The surface this binder covers on D,D-heptose 1,7-bisphosphate phosphatase from Eubacteriales is made mostly of loops, bordered by helices. It combines a basic patch, several acidic side chains and stretches of nonpolar surface.

Target sequence: MSKGKIAAFIDLQGTLGGTGIDDITDFEFYPFSIEAVKLLNENGILAIVITNQSNISRGIISQRDFDYKINMLSNQLADRGAYFDEVYCCSHTREDCCSCKKPLPGLIEDAVKKHDIDLKNSYVIGDMGMNDIVLARNAGTKGILVMTGVGKGSLSEYRHTWQEYDADYIAEDVLEAVKWILDIK

Starting minibinder, 64 residues: SSKEGYQEIIDFMRSLIKKIADEFGVTTVDEMQEVFMAHPEYSQLVEDDDDKAFFLLADEYLNN

The predicted pose of the binder on its target:
Amino acid sequence: MSKGKIAAFIDLQGTLGGTGIDDITDFEFYPFSIEAVKLLNENGILAIVITNQSNISRGIISQRDFDYKINMLSNQLADRGAYFDEVYCCSHTREDCCSCKKPLPGLIEDAVKKHDIDLKNSYVIGDMGMNDIVLARNAGTKGILVMTGVGKGSLSEYRHTWQEYDADYIAEDVLEAVKWILDIK
Amino acid sequence: SSKEGYQEIIDFMRSLIKKIADEFGVTTVDEMQEVFMAHPEYSQLVEDDDDKAFFLLADEYLNN
């Protein structure tokens, strides 16, 4: 019945890399992250980044600064034979009252307009239950919580912020999450 | 610069964490989040995207 592509919608900071405190311009991949993206690429699963970056509209960084950083990350991926299929960014603050800031599904909806995506068989991967797992439910995907970033807190100190929801899988990191998607060990 | 602007946000959050901890006698991250969310005069000062940093900075302050 469904003939659309499978996608993994992946958070950046806390999921693919970063210290959890740093701004996007200081972001670096975890040692395992490029391999995770490459596995998605090799298995025909769209690797789509979904990121909230309110520092853009706050004037802390420019759109150009963000684009430059994404280009640097894309070059690092390419050096190891990997790539992002798409990168979607919400630059808005809370005051902007947009429809795209996670956990609202606007960026996933943008991806669906461009790609024939089978959402019910697709995944959101992130470290923050109140944003990423709630996003998965809002968009109609499966949700995978990773224990990097604030993932452990999402299961403990911050569990009440998404208490109505459950992750479909809890992974130690994004590589484990991707291996689970692919049913490999 | 972008690094100076972001460092100001980080420094502000550290000072806010200290202020809340001193004012309410907070000793755990669970308590910090509970108090923080119960006081819009504080929670409205932190952008949604900064929640991860706030959580980690609170843990750093309270457990180190």
């Amino acid at each position: 019945m469904s003939k659309g592509k499978i996608a993994a919608f992946i958070d950046l900071q806390g999921t693919l890399g970063g210290t959890g405190i740093d701004d996007i311009t200081d972001f670096e991949f975890y040692p395992f992250s490029i391999e995770a993206v490459k596995l998605l690429n090799e298995n025909g699963i769209l690797a789509i980044v979904i990121t909230n970056q309110s520092n853009i509209s706050r004037g802390i960084i420019s759109q150009r600064d963000f684009d430059y950083k994404i280009n640097m990350l894309s070059n690092q991926l390419a050096d190891r034979g990997a790539y992002f299929d798409e990168v979607y960014c919400c630059s808005h603050t809370r005051e902007d009252c947009c429809s795209c800031k996670k956990p609202l599904p606007g960026l996933i909806e943008d991806a669906v307009k461009k790609h024939d995506i089978d959402l019910k068989n697709s995944y959101v991967i992130g470290d923050m239950g109140m944003n990423d797992i709630v996003l998965a439910r809002n968009a109609g995907t499966k949700g995978i919580l990773v224990m990097t970033g604030v993932g452990k807190g999402s299961l403990s100190e911050y569990r009440h912020t998404w208490q109505e929801y459950d992750a479909d899988y809890i992974a130690e990191d994004v590589l484990e999450a991707v291996k689970w998607i692919l049913d490999i060990k | 610069s972008s690094k100076e602007g972001y460092q100001e946000i980080i420094d502000f959050m550290r000072s806010l964490i200290k202020k809340i901890a001193d004012e309410f006698g907070v000793t755990t991250v669970d308590e910090m989040q509970e108090v923080f969310m119960a006081h819009p005069e504080y929670s409205q000062l932190v952008e949604d995207d900064d929640d991860k940093a706030f959580f980690l900075l609170a843990d750093e302050y309270l457990n180190n």

Every structure and binding outcome here is computed, not measured.

At the start, binder Y6 in helix 1 lies along the target's I21 loop, and helix 2 meets target E157, Y158 and H160. The binder's acidic run from E47 to D50 faces target R58, R94 and K101. Further along helix 4, binder K52 pairs with target D11 and D127. Each step edits the best design so far.

The first edit, S2F, is a predicted loss for binding. Binder S2 sits in the N-terminal loop and only grazes target I60 and I61. The variant cannot be placed reliably on the target, so no contacts explain the loss. Serine stays.

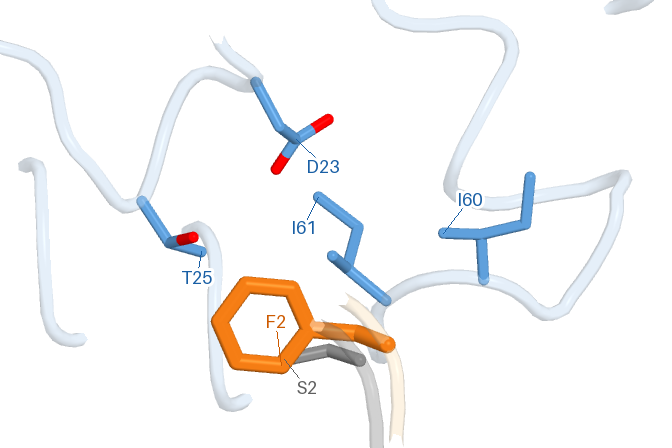
S2F near target D23, T25, I60 and I61, with the old side chain gray, the new one orange and target residues blue. Each close-up shows one of several predicted models, with close polar atoms joined by dashes; the discussion ignores those that don't recur across predictions.

In models of the complex, the variant with K3Y, I10V, D30K and D51Y binds far more favorably than the start. In helix 4, Y51 gains a hydrogen bond to target R94, where aspartate merely brushed target M128 and M130. In helix 2, K30 still rests against target E157, without the old like-charge pairing. Y3 trades a salt bridge with target D26 for packing, and V10 draws back from target I21. The new bond and the relieved repulsion are plausible causes, though neither is isolated. All four edits carry forward.

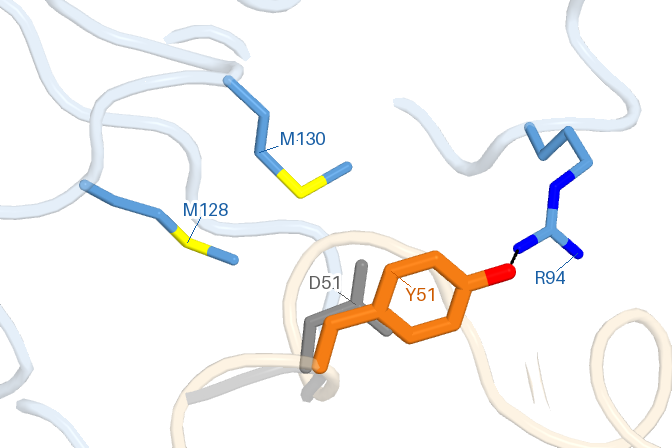
D51Y with target R94, M128 and M130.

The S43D form is predicted to grip the target far less tightly. Locally the edit looks attractive: this helix 3 position goes from scarcely reaching target R94 to making a salt bridge and a backbone hydrogen bond with it. However, binder E47 loses its salt bridge to target K101, and the contacts of helix 2 shift. The new pairing may cost more elsewhere than it earns, and it is dropped.

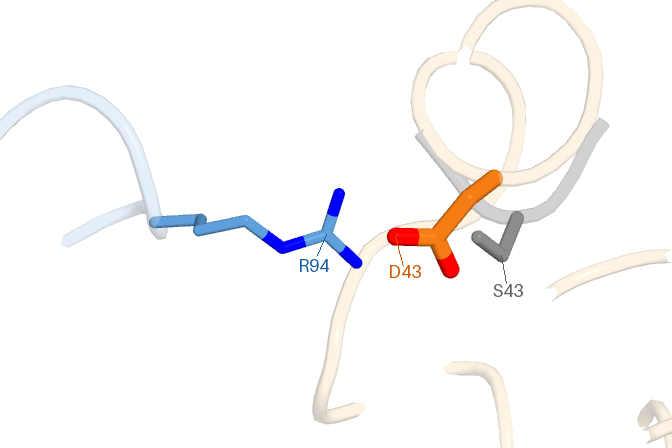
S43D beside target R94.

With F55M in place, the binder's hold is expected to tighten. Both side chains lie against target Y158 from helix 4, and binder V29 now touches that tyrosine too. Flexible methionine may let its neighbors settle more closely. This becomes the best design so far.

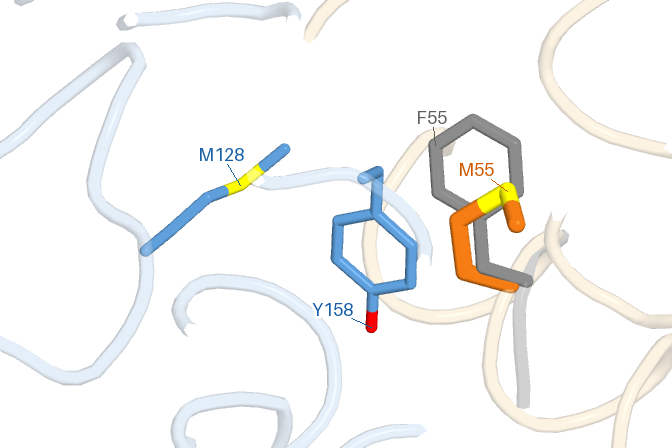
F55M with target M128 and Y158.

Together, V10I, K30A, Q33V and M55F are a predicted gain for binding. In helix 2, V33 replaces a hydrogen bond to target H160 with packing and stays against target Y158, while A30 still touches target E157. The restored F55 spans target M128, M130 and Y158, whereas I10 only skims target I21. Phenylalanine may fit better beside the smaller valine, or the other edits may outweigh its cost. All four are kept.

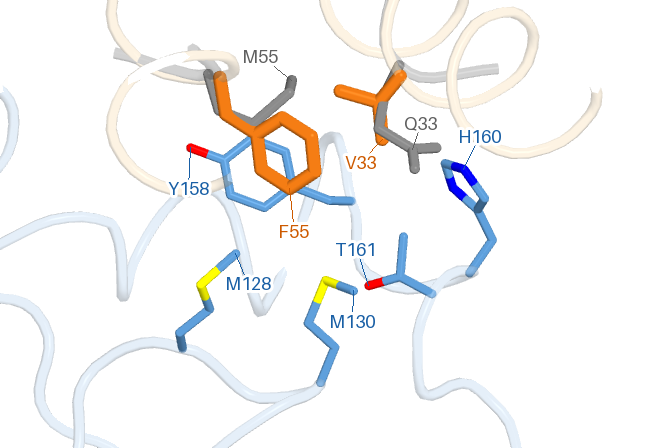
Q33V and M55F with target M128, M130, Y158, H160 and T161.

Modelled with the target, the variant carrying V29Y, E47Q, F55M and L56Y binds far less favorably than the best design so far. Neutral Q47 finds a hydrogen bond to target E95 but forfeits the salt bridge to target K101. Y29 leaves target Y158, M55 leaves target M128 and M130, and Y56 leaves target V150. Lost charge pairing and poorer nonpolar fit could both contribute. None is kept.

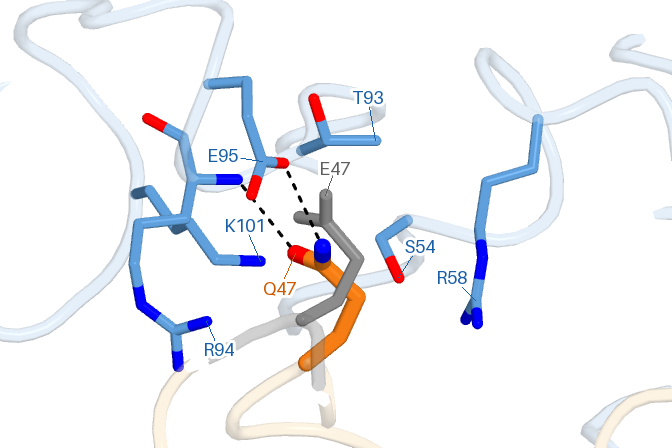
E47Q among target S54, R58, T93, R94, E95 and K101.

The form with I10E, E34L, K52R and L56A has a much weaker computed grip. R52 preserves lysine's salt bridges to target D11 and D127, while E10 and L34 add contact with target I21 and H160, respectively. The clearest damage is at binder position 56, where leucine covered target G20, I21 and V150 and alanine hardly reaches I21. That gap is the likeliest cause, though the step cannot prove it. The set is discarded.

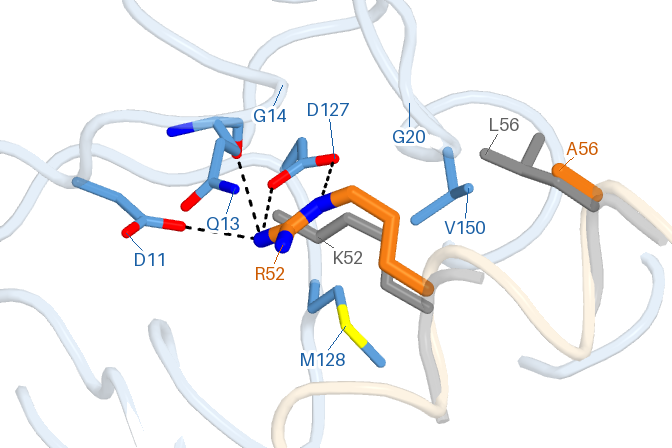
K52R and L56A with target D11, Q13, G20, D127, M128 and V150.

With Y6D, V29Y, V33S and S43Y present, the predicted hold loosens greatly. Binder Y6 had hydrogen-bonded to the backbone of target I21 and lain across target I21, D22, D23 and N55. Aspartate keeps only D23, putting like charges together. Y29 and S33 give up packing against target Y158, and Y43 remains marginal. Two patches suffer at once, so the blame cannot be divided, and the edits are left behind.

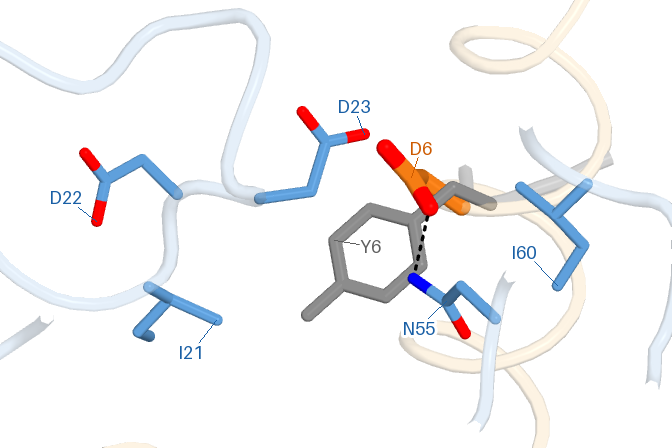
Y6D with target I21, D22, D23, N55 and I60.

V33Y alone is a large predicted loss for binding. Valine touches both Y158 and H160 of the target, but tyrosine keeps only Y158, and binder F55 loses target M130. A bulky ring probably fits this spot poorly and disturbs neighboring packing. V33 stays.

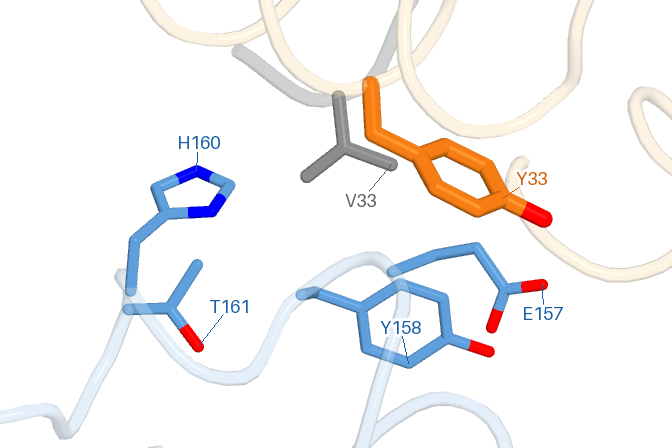
V33Y with target E157, Y158, H160 and T161.

In the modelled complex, the variant with Y3K, D22K, E34K and D50L binds about as favorably as the best design so far. Binder positions 3 and 22 have little or no target contact either way. L50 gives up a salt bridge to target R58, while K34 gains packing against target H160. Either that bridge matters little or the other changes offset its loss. The edits are not adopted.

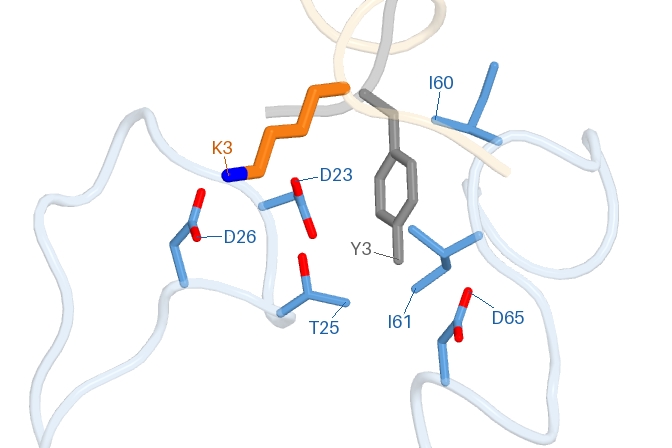
Y3K near target D23, T25, D26, I60, I61 and D65.

The form bearing S1E, Y6F, E47R and F55D is predicted to grip far less tightly. Its position on the target is too uncertain for new contacts to be read. Judging from the old ones, R47 would bring positive charge toward target R58 and K101, and D55 would put a carboxylate against target M128, M130 and Y158. The effect of removing the Y6 hydroxyl cannot be separated out. Nothing carries forward.

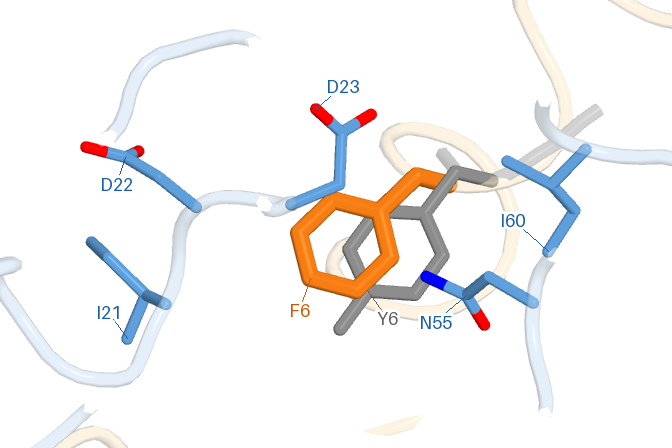
Y6F with target I21, D22, D23, N55 and I60.

Once I9E, D48M, K52E and F55Y are introduced, the computed hold loosens sharply. Reversing the charge at binder position 52 removes the salt bridges to target D11 and D127 and leaves an acid near D127. M48 loses the bridge to target R94, and Y55 no longer meets target M130. E9 gains a bridge to target R58, but the broken charge pairs in helix 4 probably dominate. The set is dropped.

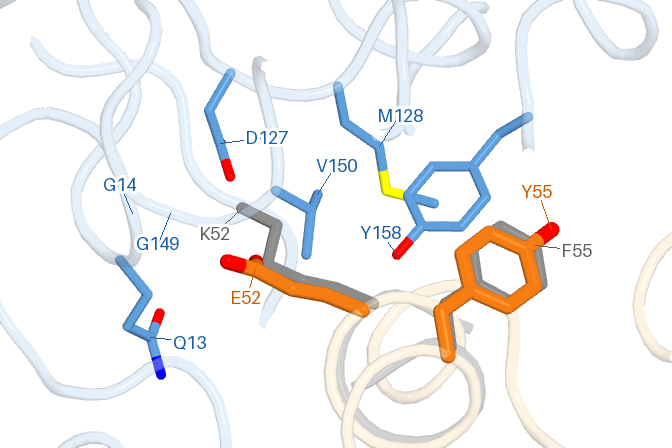
K52E and F55Y with target Q13, D127, M128, V150 and Y158.

The combination of V46W, D48Q, D49L and F55W is a large loss for predicted binding. Binder D49 had hydrogen-bonded to target S54 and paired with target K101, and leucine can do neither. W46 and Q48 lose steady contact with the target, including R94. W55 keeps target Y158 but exchanges M128 and M130 for V150. Dismantling the polar network at the start of helix 4 likely explains much of this, and the best design so far stands.

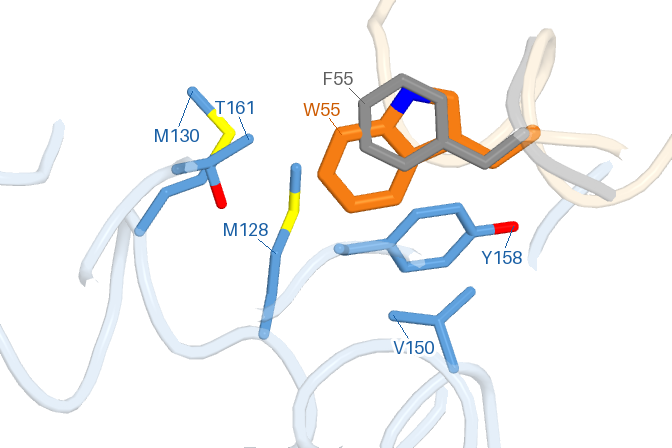
F55W with target M128, M130, V150, Y158 and T161.

When modelled, the variant with V29N, Q44Y, F55M and L56G binds far less favorably than the best design so far. N29 loses target Y158, M55 retains only that residue, and Y44 swaps a backbone hydrogen bond with target R94 for packing. G56 gives up nearly all of leucine's contact, and glycine may also destabilize helix 4. Reduced nonpolar coverage is a reasonable explanation. These edits are not kept.

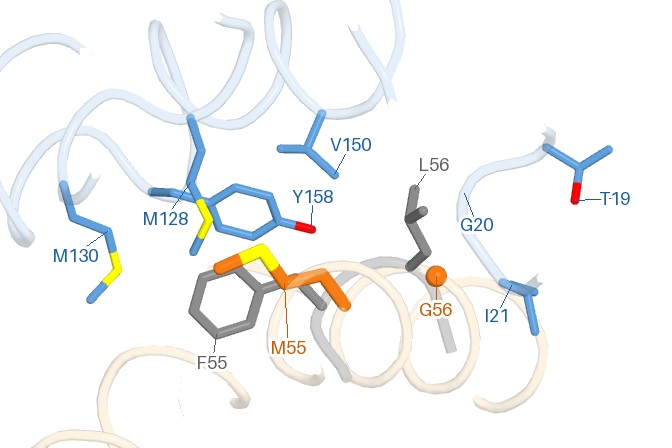
F55M and L56G with target G20, I21, M128, M130, V150 and Y158.

The form with G5A, I9T, A30E and Q44N is expected to grip about as tightly as the best design so far. In helix 1, A5 picks up contact with target I60 as T9 withdraws, perhaps in compensation. N44 preserves the backbone hydrogen bond to target R94. E30 rests against target E157 despite their like charges, which cautions against crediting the earlier D30K step to charge relief alone. The design stays unchanged.

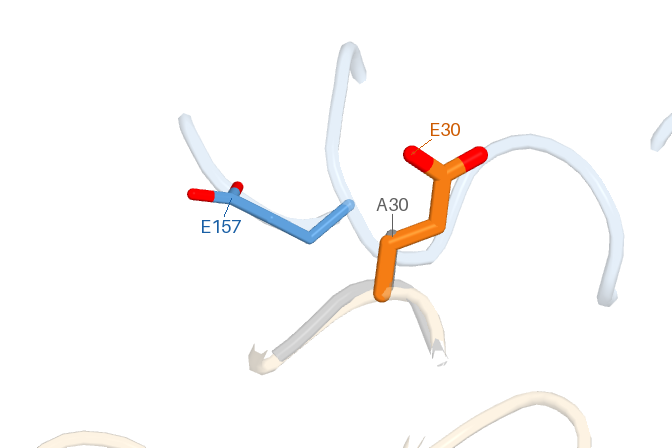
A30E beside target E157.

The best design overall comes from the fifth step. It differs from the start by K3Y, D30A, Q33V and D51Y, and is predicted to bind far better, with a confidently modelled interface.

Final sequence: SSYEGYQEIIDFMRSLIKKIADEFGVTTVAEMVEVFMAHPEYSQLVEDDDYKAFFLLADEYLNN

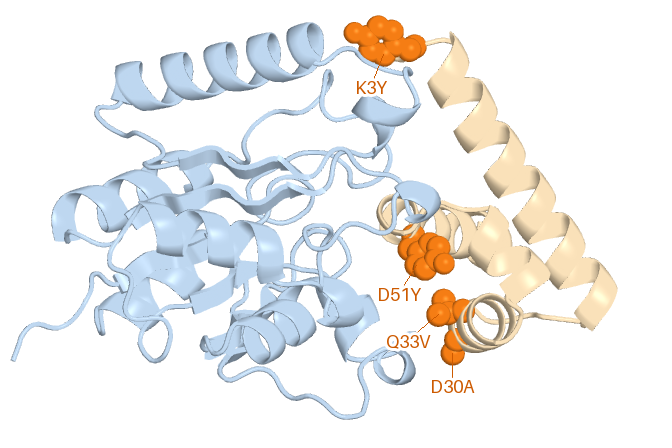
The whole final complex, with the target pale blue, the binder pale orange and side chains that differ from the start as orange spheres.

The predictions favor a binder anchored by helix 4 and the loop before it, although most of the evidence comes from grouped edits. Acidic E47, D48 and D49 meet target R94, K101 and S54, Y51 hydrogen-bonds to target R94, and positive K52 answers target D11 and D127. Around these, the favored designs have phenylalanine or methionine at binder position 55, leucine at 56 over target I21 and V150, tyrosine at 6 along the target's I21 loop, and compact valines at 29 and 33 against target Y158.

Binder positions 3, 9, 30 and 50 appear more tolerant. The predictions disfavor tyrosine at 33, aspartate at 43 and phenylalanine at 2, along with combinations that shrink L56, put an acid at 6 or 55, or remove or reverse the charges at 47 to 49 and 52.